The target is a bacterial Cu-Zn superoxide dismutase, an enzyme that converts superoxide into oxygen and hydrogen peroxide. Its binding site combines strands with surrounding loops, and the design is a 66-residue helical minibinder. All structures here are models, and every effect on binding is computed rather than measured.

Target sequence: MKKMVIAAALLGLYGTAQAAPLSVQLDAVDANGVGKEVGKEVGTVSVEQTPYGLVFTPALSGLTPGLHGFHVHMNASCEAGLKDGKPSPAEAAGGHWDPDGTSRHGAPWEDNAHRGDLPPLYVDAHGKAEQPVLAPRLKSLDDLKGRALMVHAGGDNHADHPMPLGGGGVRVACGVIR

Starting binder: QPSFKSEDEKMKAMGQLQARLIKRMKDADDDNLRDKYMSAYKRFQRAIANGDDAEILAAVADDEQQ

A model of the two together, with the target as the first chain:
Amino acid sequence: MKKMVIAAALLGLYGTAQAAPLSVQLDAVDANGVGKEVGKEVGTVSVEQTPYGLVFTPALSGLTPGLHGFHVHMNASCEAGLKDGKPSPAEAAGGHWDPDGTSRHGAPWEDNAHRGDLPPLYVDAHGKAEQPVLAPRLKSLDDLKGRALMVHAGGDNHADHPMPLGGGGVRVACGVIR
Amino acid sequence: QPSFKSEDEKMKAMGQLQARLIKRMKDADDDNLRDKYMSAYKRFQRAIANGDDAEILAAVADDEQQ
């Protein structure tokens, strides 16, 4: 085998050849766990690896118009659970993915904040999210595997004030990232 | 005081600009150009987070002038 095989193997380490885009199916979630087995499909999010970070391209529908908080959560589950003794949508997903232990919600480019904090999704007047967002701190699709992708009811101001976790609030759509 | 004609127009313009900036970063053939587009993307995202419609409108207008 010639040296070209070694060069091709090195090129195969670029994200495009070895890290085909992921497709994450997102389903509606609610507090009662009714949708945890099979919630109504909201759509998919395609995730592409680029030199500047991961690009998330949604193909979602049935969402309220406006900005929606959009985050990677710790655990590979979208099941409802209990929070302070009350049913909570997609509680099993845990908090925003925070491998650095910052305990801080921030902008997608901030080093001292959750790595799972992504730019919010834009939902048009017809309830569709089709516009991509870029997460510059996420460089490898492998970092996402075993996590969950979450859409929230509210927006995201990239801070813990005036509302915690950017103000996204209630979880409305979730998908396990495999 | 320039403004968007409607919330729908604002949301559409925001999504389109975001998509164009991401595409330009992916297509850029040198690091300085990519960094320029990343800076524009960060500024645009900050304007959205702050609800600064004037800055959002300015970002859209600047992009259309390129």

The target's strands contribute Val55, Val133 and Leu134, while its loops supply Tyr52, Leu67, Trp109, Tyr122, Pro132 and His158, among others. The binder faces them with its first two helices. Each round edits the running best, initially the starting binder.

The first round, Asp8Ser + Lys42Val, is predicted to diminish binding. In the starting binder, Asp8 grazes target Ala125 and Lys42 lies against target Trp109. The variant cannot be placed reliably on the target, so neither edit can be singled out, and both are dropped.

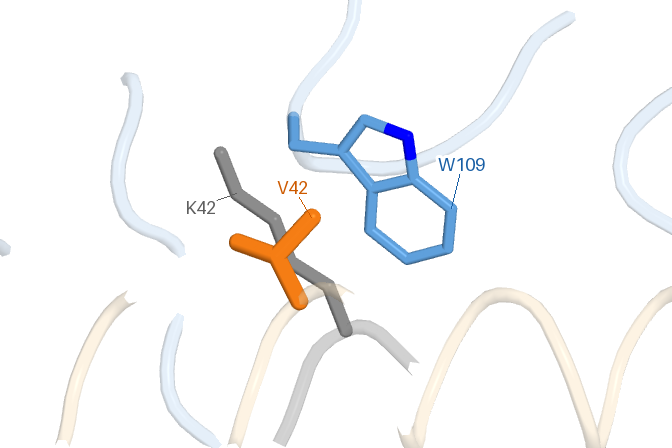
Lys42Val near target Trp109, with the old side chain in gray, the new one in orange and target residues in blue. Throughout, dashed lines are the polar contacts of just the one model drawn; the discussion ignores those that don't recur across predictions.

Glu64Ala leaves predicted binding about the same. Neither side chain, out on the binder's third helix, makes lasting contact with the target. The running best keeps Glu64.

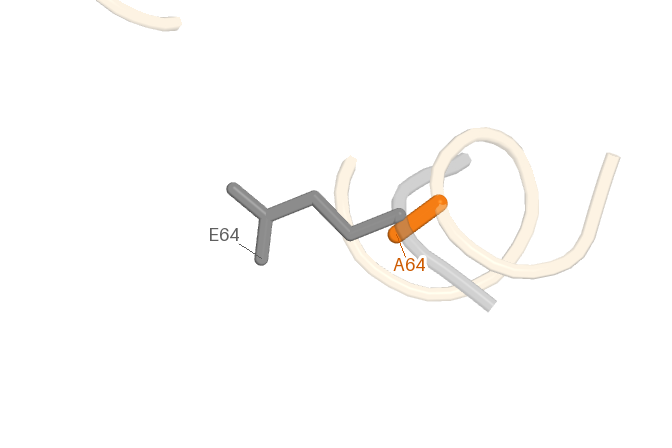
Glu64Ala, with no target residue close enough to draw.

Lys26Leu is predicted to boost binding greatly. On the first helix, lysine forms a salt bridge with target Glu48; leucine instead nestles against target Thr50 and Tyr52, and binder Arg34 gains a hydrogen bond to Tyr52. An exposed salt bridge competes with water, so covering nonpolar surface may be worth more here. Leu26 enters the running best.

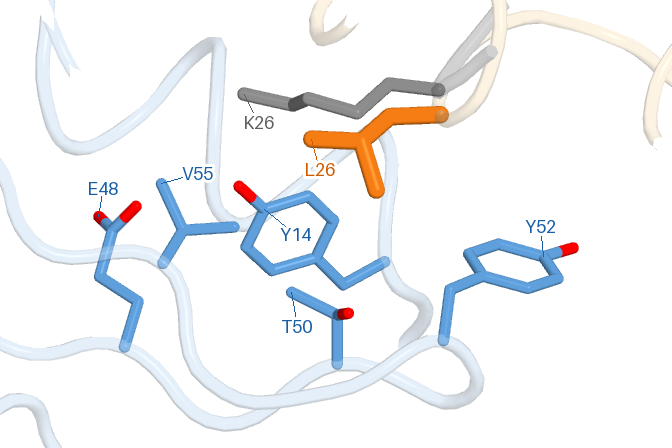
Lys26Leu with target Glu48, Thr50, Tyr52 and Val55.

With Gln45Glu + Arg46Leu, the prediction is a boost in binding. Both second-helix positions touch target Trp109 before and after. Glu45 also reaches target Pro119 and His158, hydrogen bonding to the histidine, although binder Gln18 loses its bond to the backbone of target Pro132. A carboxylate is a good hydrogen-bond acceptor and leucine suits an aromatic face, so either edit could be responsible. Both are carried forward.

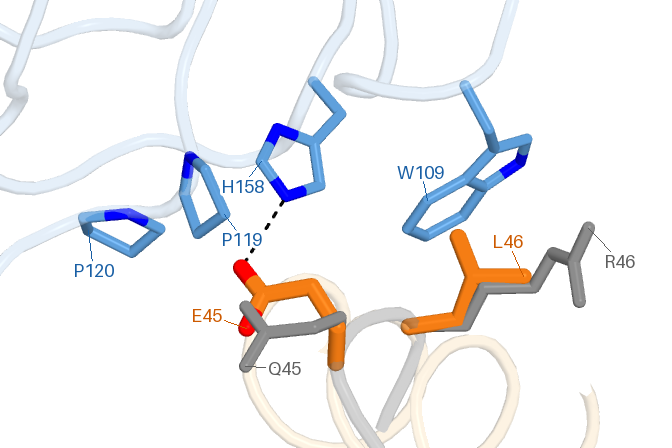
Gln45Glu + Arg46Leu with target Trp109, Pro119, Pro120 and His158.

Arg34His + Ala49Leu is predicted to diminish binding severely. Beforehand, Arg34 hydrogen bonds to target Tyr52 and Ala49 fits against target Asn157 and His158; afterward, the model finds no dependable arrangement. Histidine may be too short, or leucine too bulky, but the pair cannot tell us which. Neither is kept.

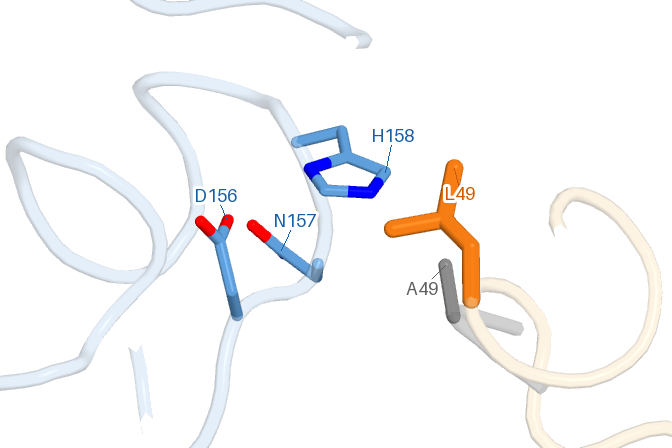
Ala49Leu with target Asp156, Asn157 and His158.

Met25Ile brings a predicted boost in binding. This first-helix position touches target Tyr52 and Leu134 with either side chain, and binder Leu26 actually loses touch with Tyr52, so the contacts do not explain the gain. Perhaps the less flexible isoleucine costs less to hold in place. It joins the running best.

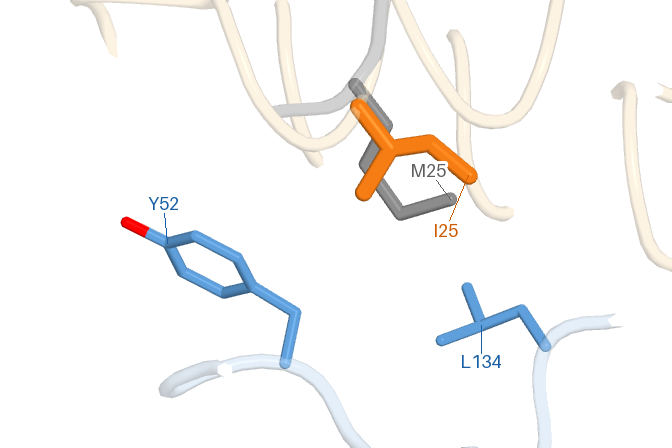
Met25Ile with target Tyr52 and Leu134.

Predicted binding is sharply diminished by Gly15Tyr. The glycine, on the first helix, only skims target Tyr122 and Gln131, whereas tyrosine presses against target Leu67 and Tyr122. Added contact need not help: the ring may crowd a spot where the helix passes close to the target. Gly15 stays.

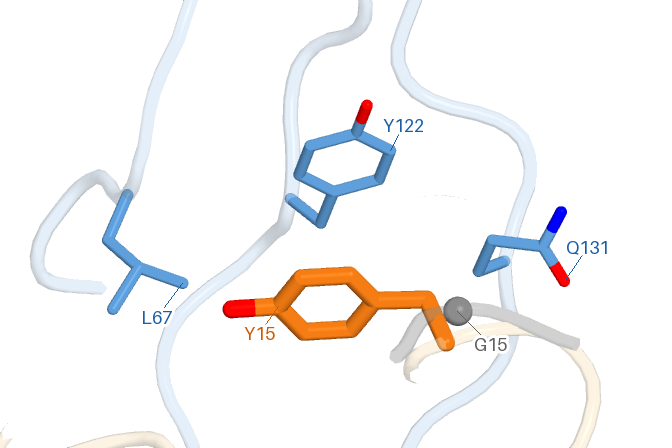
Gly15Tyr with target Leu67, Tyr122 and Gln131.

Ile22Leu is also predicted to diminish binding greatly. Both isomers sit against target Val55, Pro132, Val133 and Leu134. Nearby, binder Leu26 picks up Val55, while binder Ala19 loses Pro132. Moving the side chain's branch point probably alters how the first helix seats on this hydrophobic patch. The running best retains Ile22.

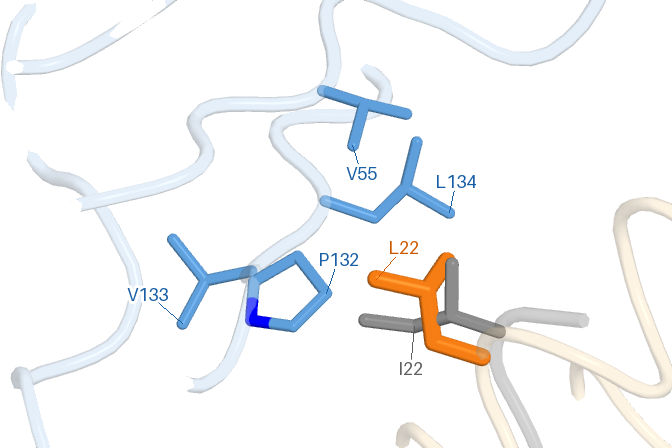
Ile22Leu with target Val55, Pro132, Val133 and Leu134.

For Arg34Trp, the model predicts diminished binding. Tryptophan still leans on target Tyr52 from the second helix, but arginine's hydrogen bond is gone. This single edit suggests that nonpolar contact alone does not replace the polar one. Arg34 remains.

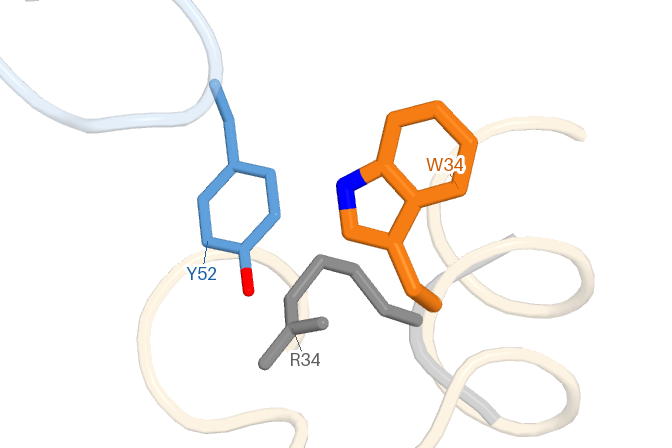
Arg34Trp with target Tyr52.

Lys42Arg + Ile48Tyr is expected to diminish binding markedly. Arg42 touches target Trp109 as lysine does, but binder Leu46 loses that contact. Further along the second helix, Ile48 touches target Leu67 and Tyr122, while Tyr48 keeps only Leu67. The ring may fit poorly, though the arginine could share the blame. Both edits are discarded.

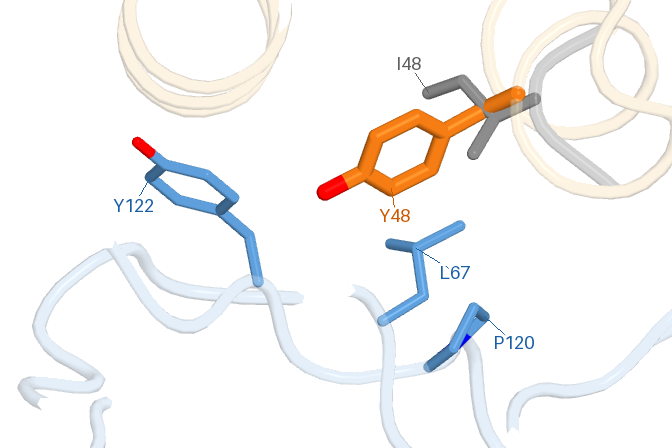
Ile48Tyr with target Leu67, Pro120 and Tyr122.

Ser39Asp makes no appreciable difference to predicted binding. Although it lies on the second helix, neither serine nor aspartate engages the target consistently. Ser39 stays.

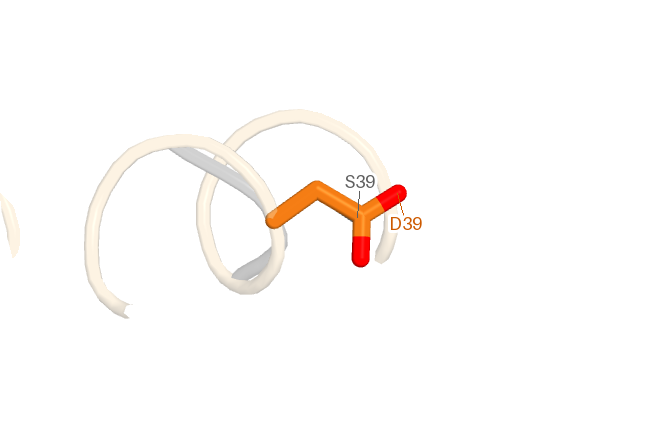
Ser39Asp, with no target residue within drawing range.

Gln18Asn + Arg34Lys holds predicted binding roughly level. The shorter Asn18 gives up glutamine's hydrogen bond to target Tyr122, but still touches that ring and bonds to the backbone of target Pro132. Lys34 reproduces both the packing and the hydrogen bond of arginine at target Tyr52, which fits the idea that a long, flexible donor suits this position. The running best is unchanged.

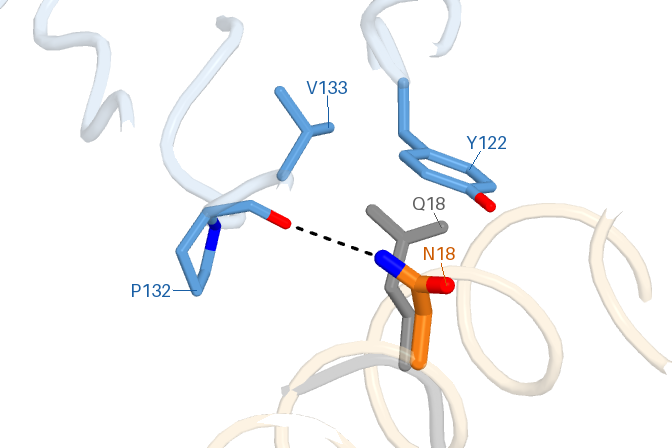
Gln18Asn with target Tyr122, Pro132 and Val133.

After Lys23Gln, predicted binding is essentially unaltered. This first-helix position has no persistent target partner with either side chain, and the edit is not adopted.

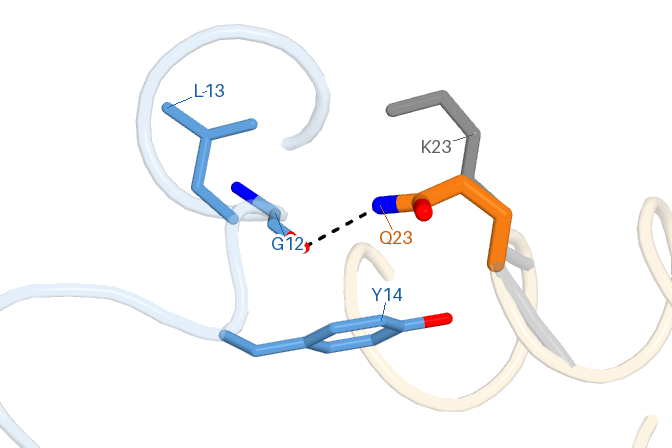
Lys23Gln, with the old binder laid onto the new pose, near target Gly12, Leu13 and Tyr14.

Arg34Tyr + Lys42Phe is predicted to diminish binding heavily. The edits replace the flexible, charged side chains that meet target Tyr52 and Trp109, and no trustworthy pose emerges. Aromatic partners on the target evidently do not guarantee a fit for aromatic rings on the binder, though the two effects cannot be separated. Neither edit survives.

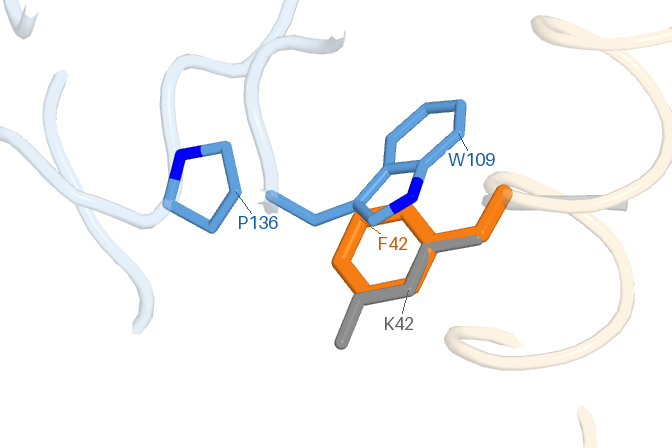
Lys42Phe with target Trp109 and Pro136.

Met14Ala + Gln16Arg is predicted to boost binding. Met14 touches target Tyr122 and Gln16 brushes target Gln131, yet neither replacement holds a target contact. The gains lie elsewhere: binder Asp8 hydrogen bonds to target Tyr122 and the backbone of Ala125, and binder Asn50 meets target Asn157. Meanwhile, binder Met11, Ile25 and Ala49 lose touch with target Gly66, Leu134 and Asn157, respectively. The binder may be settling at a slightly different angle, an effect that cannot be assigned to one edit. Both are kept.

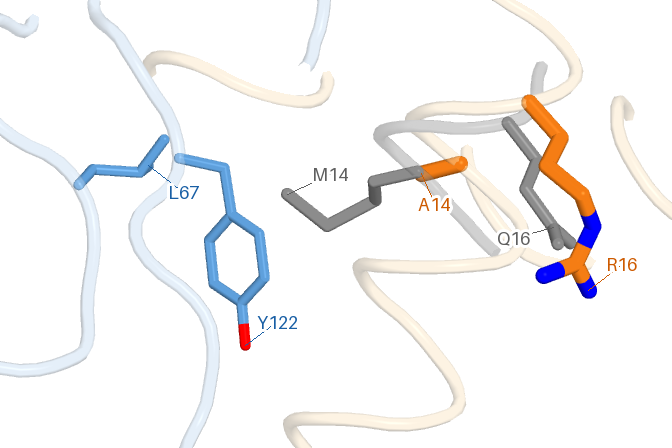
Met14Ala + Gln16Arg with target Leu67 and Tyr122.

The best design overall thus carries Met14Ala + Gln16Arg + Met25Ile + Lys26Leu + Gln45Glu + Arg46Leu. Its interface is modelled with confidence, and its predicted binding is far stronger than that of the starting binder.

Final binder: QPSFKSEDEKMKAAGRLQARLIKRILDADDDNLRDKYMSAYKRFELAIANGDDAEILAAVADDEQQ

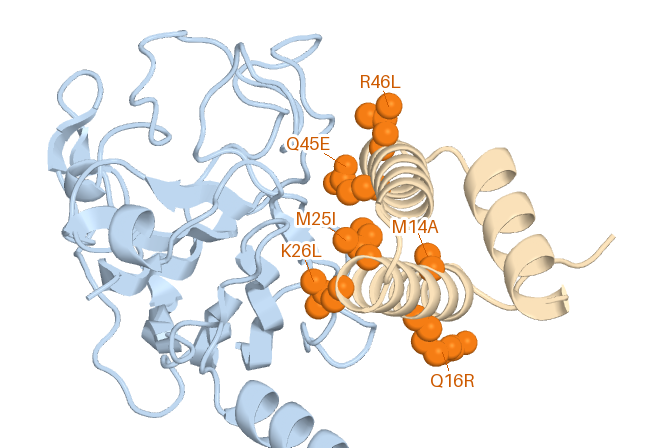
The final complex, with the target in pale blue, the binder in pale orange and side chains that differ from the start as orange spheres.

For this target, the predictions favor well-fitted aliphatic side chains along the binder's first helix: Ile22 on the patch around target Val55 and Leu134, Ile25 against Tyr52, and Leu26 against Thr50. At that helix's near end, binder Asp8 and Met11 engage target Tyr122. On the second helix, binder Met38 and Tyr41 cover target Leu134, with the tyrosine bonding to its backbone, and position 34 appears to want a long donor, arginine or lysine, for target Tyr52. Binder Glu45 and Leu46 are favored as a pair beside target Trp109, with the glutamate bonding to His158.

The predictions argue against tyrosine at binder position 15, leucine at 22 and tryptophan at 34. They also support keeping Lys42, Ile48 and Ala49, more tentatively because these change only in paired edits. The edits at positions 23, 39 and 64, which lack stable target contacts, offer no predicted benefit.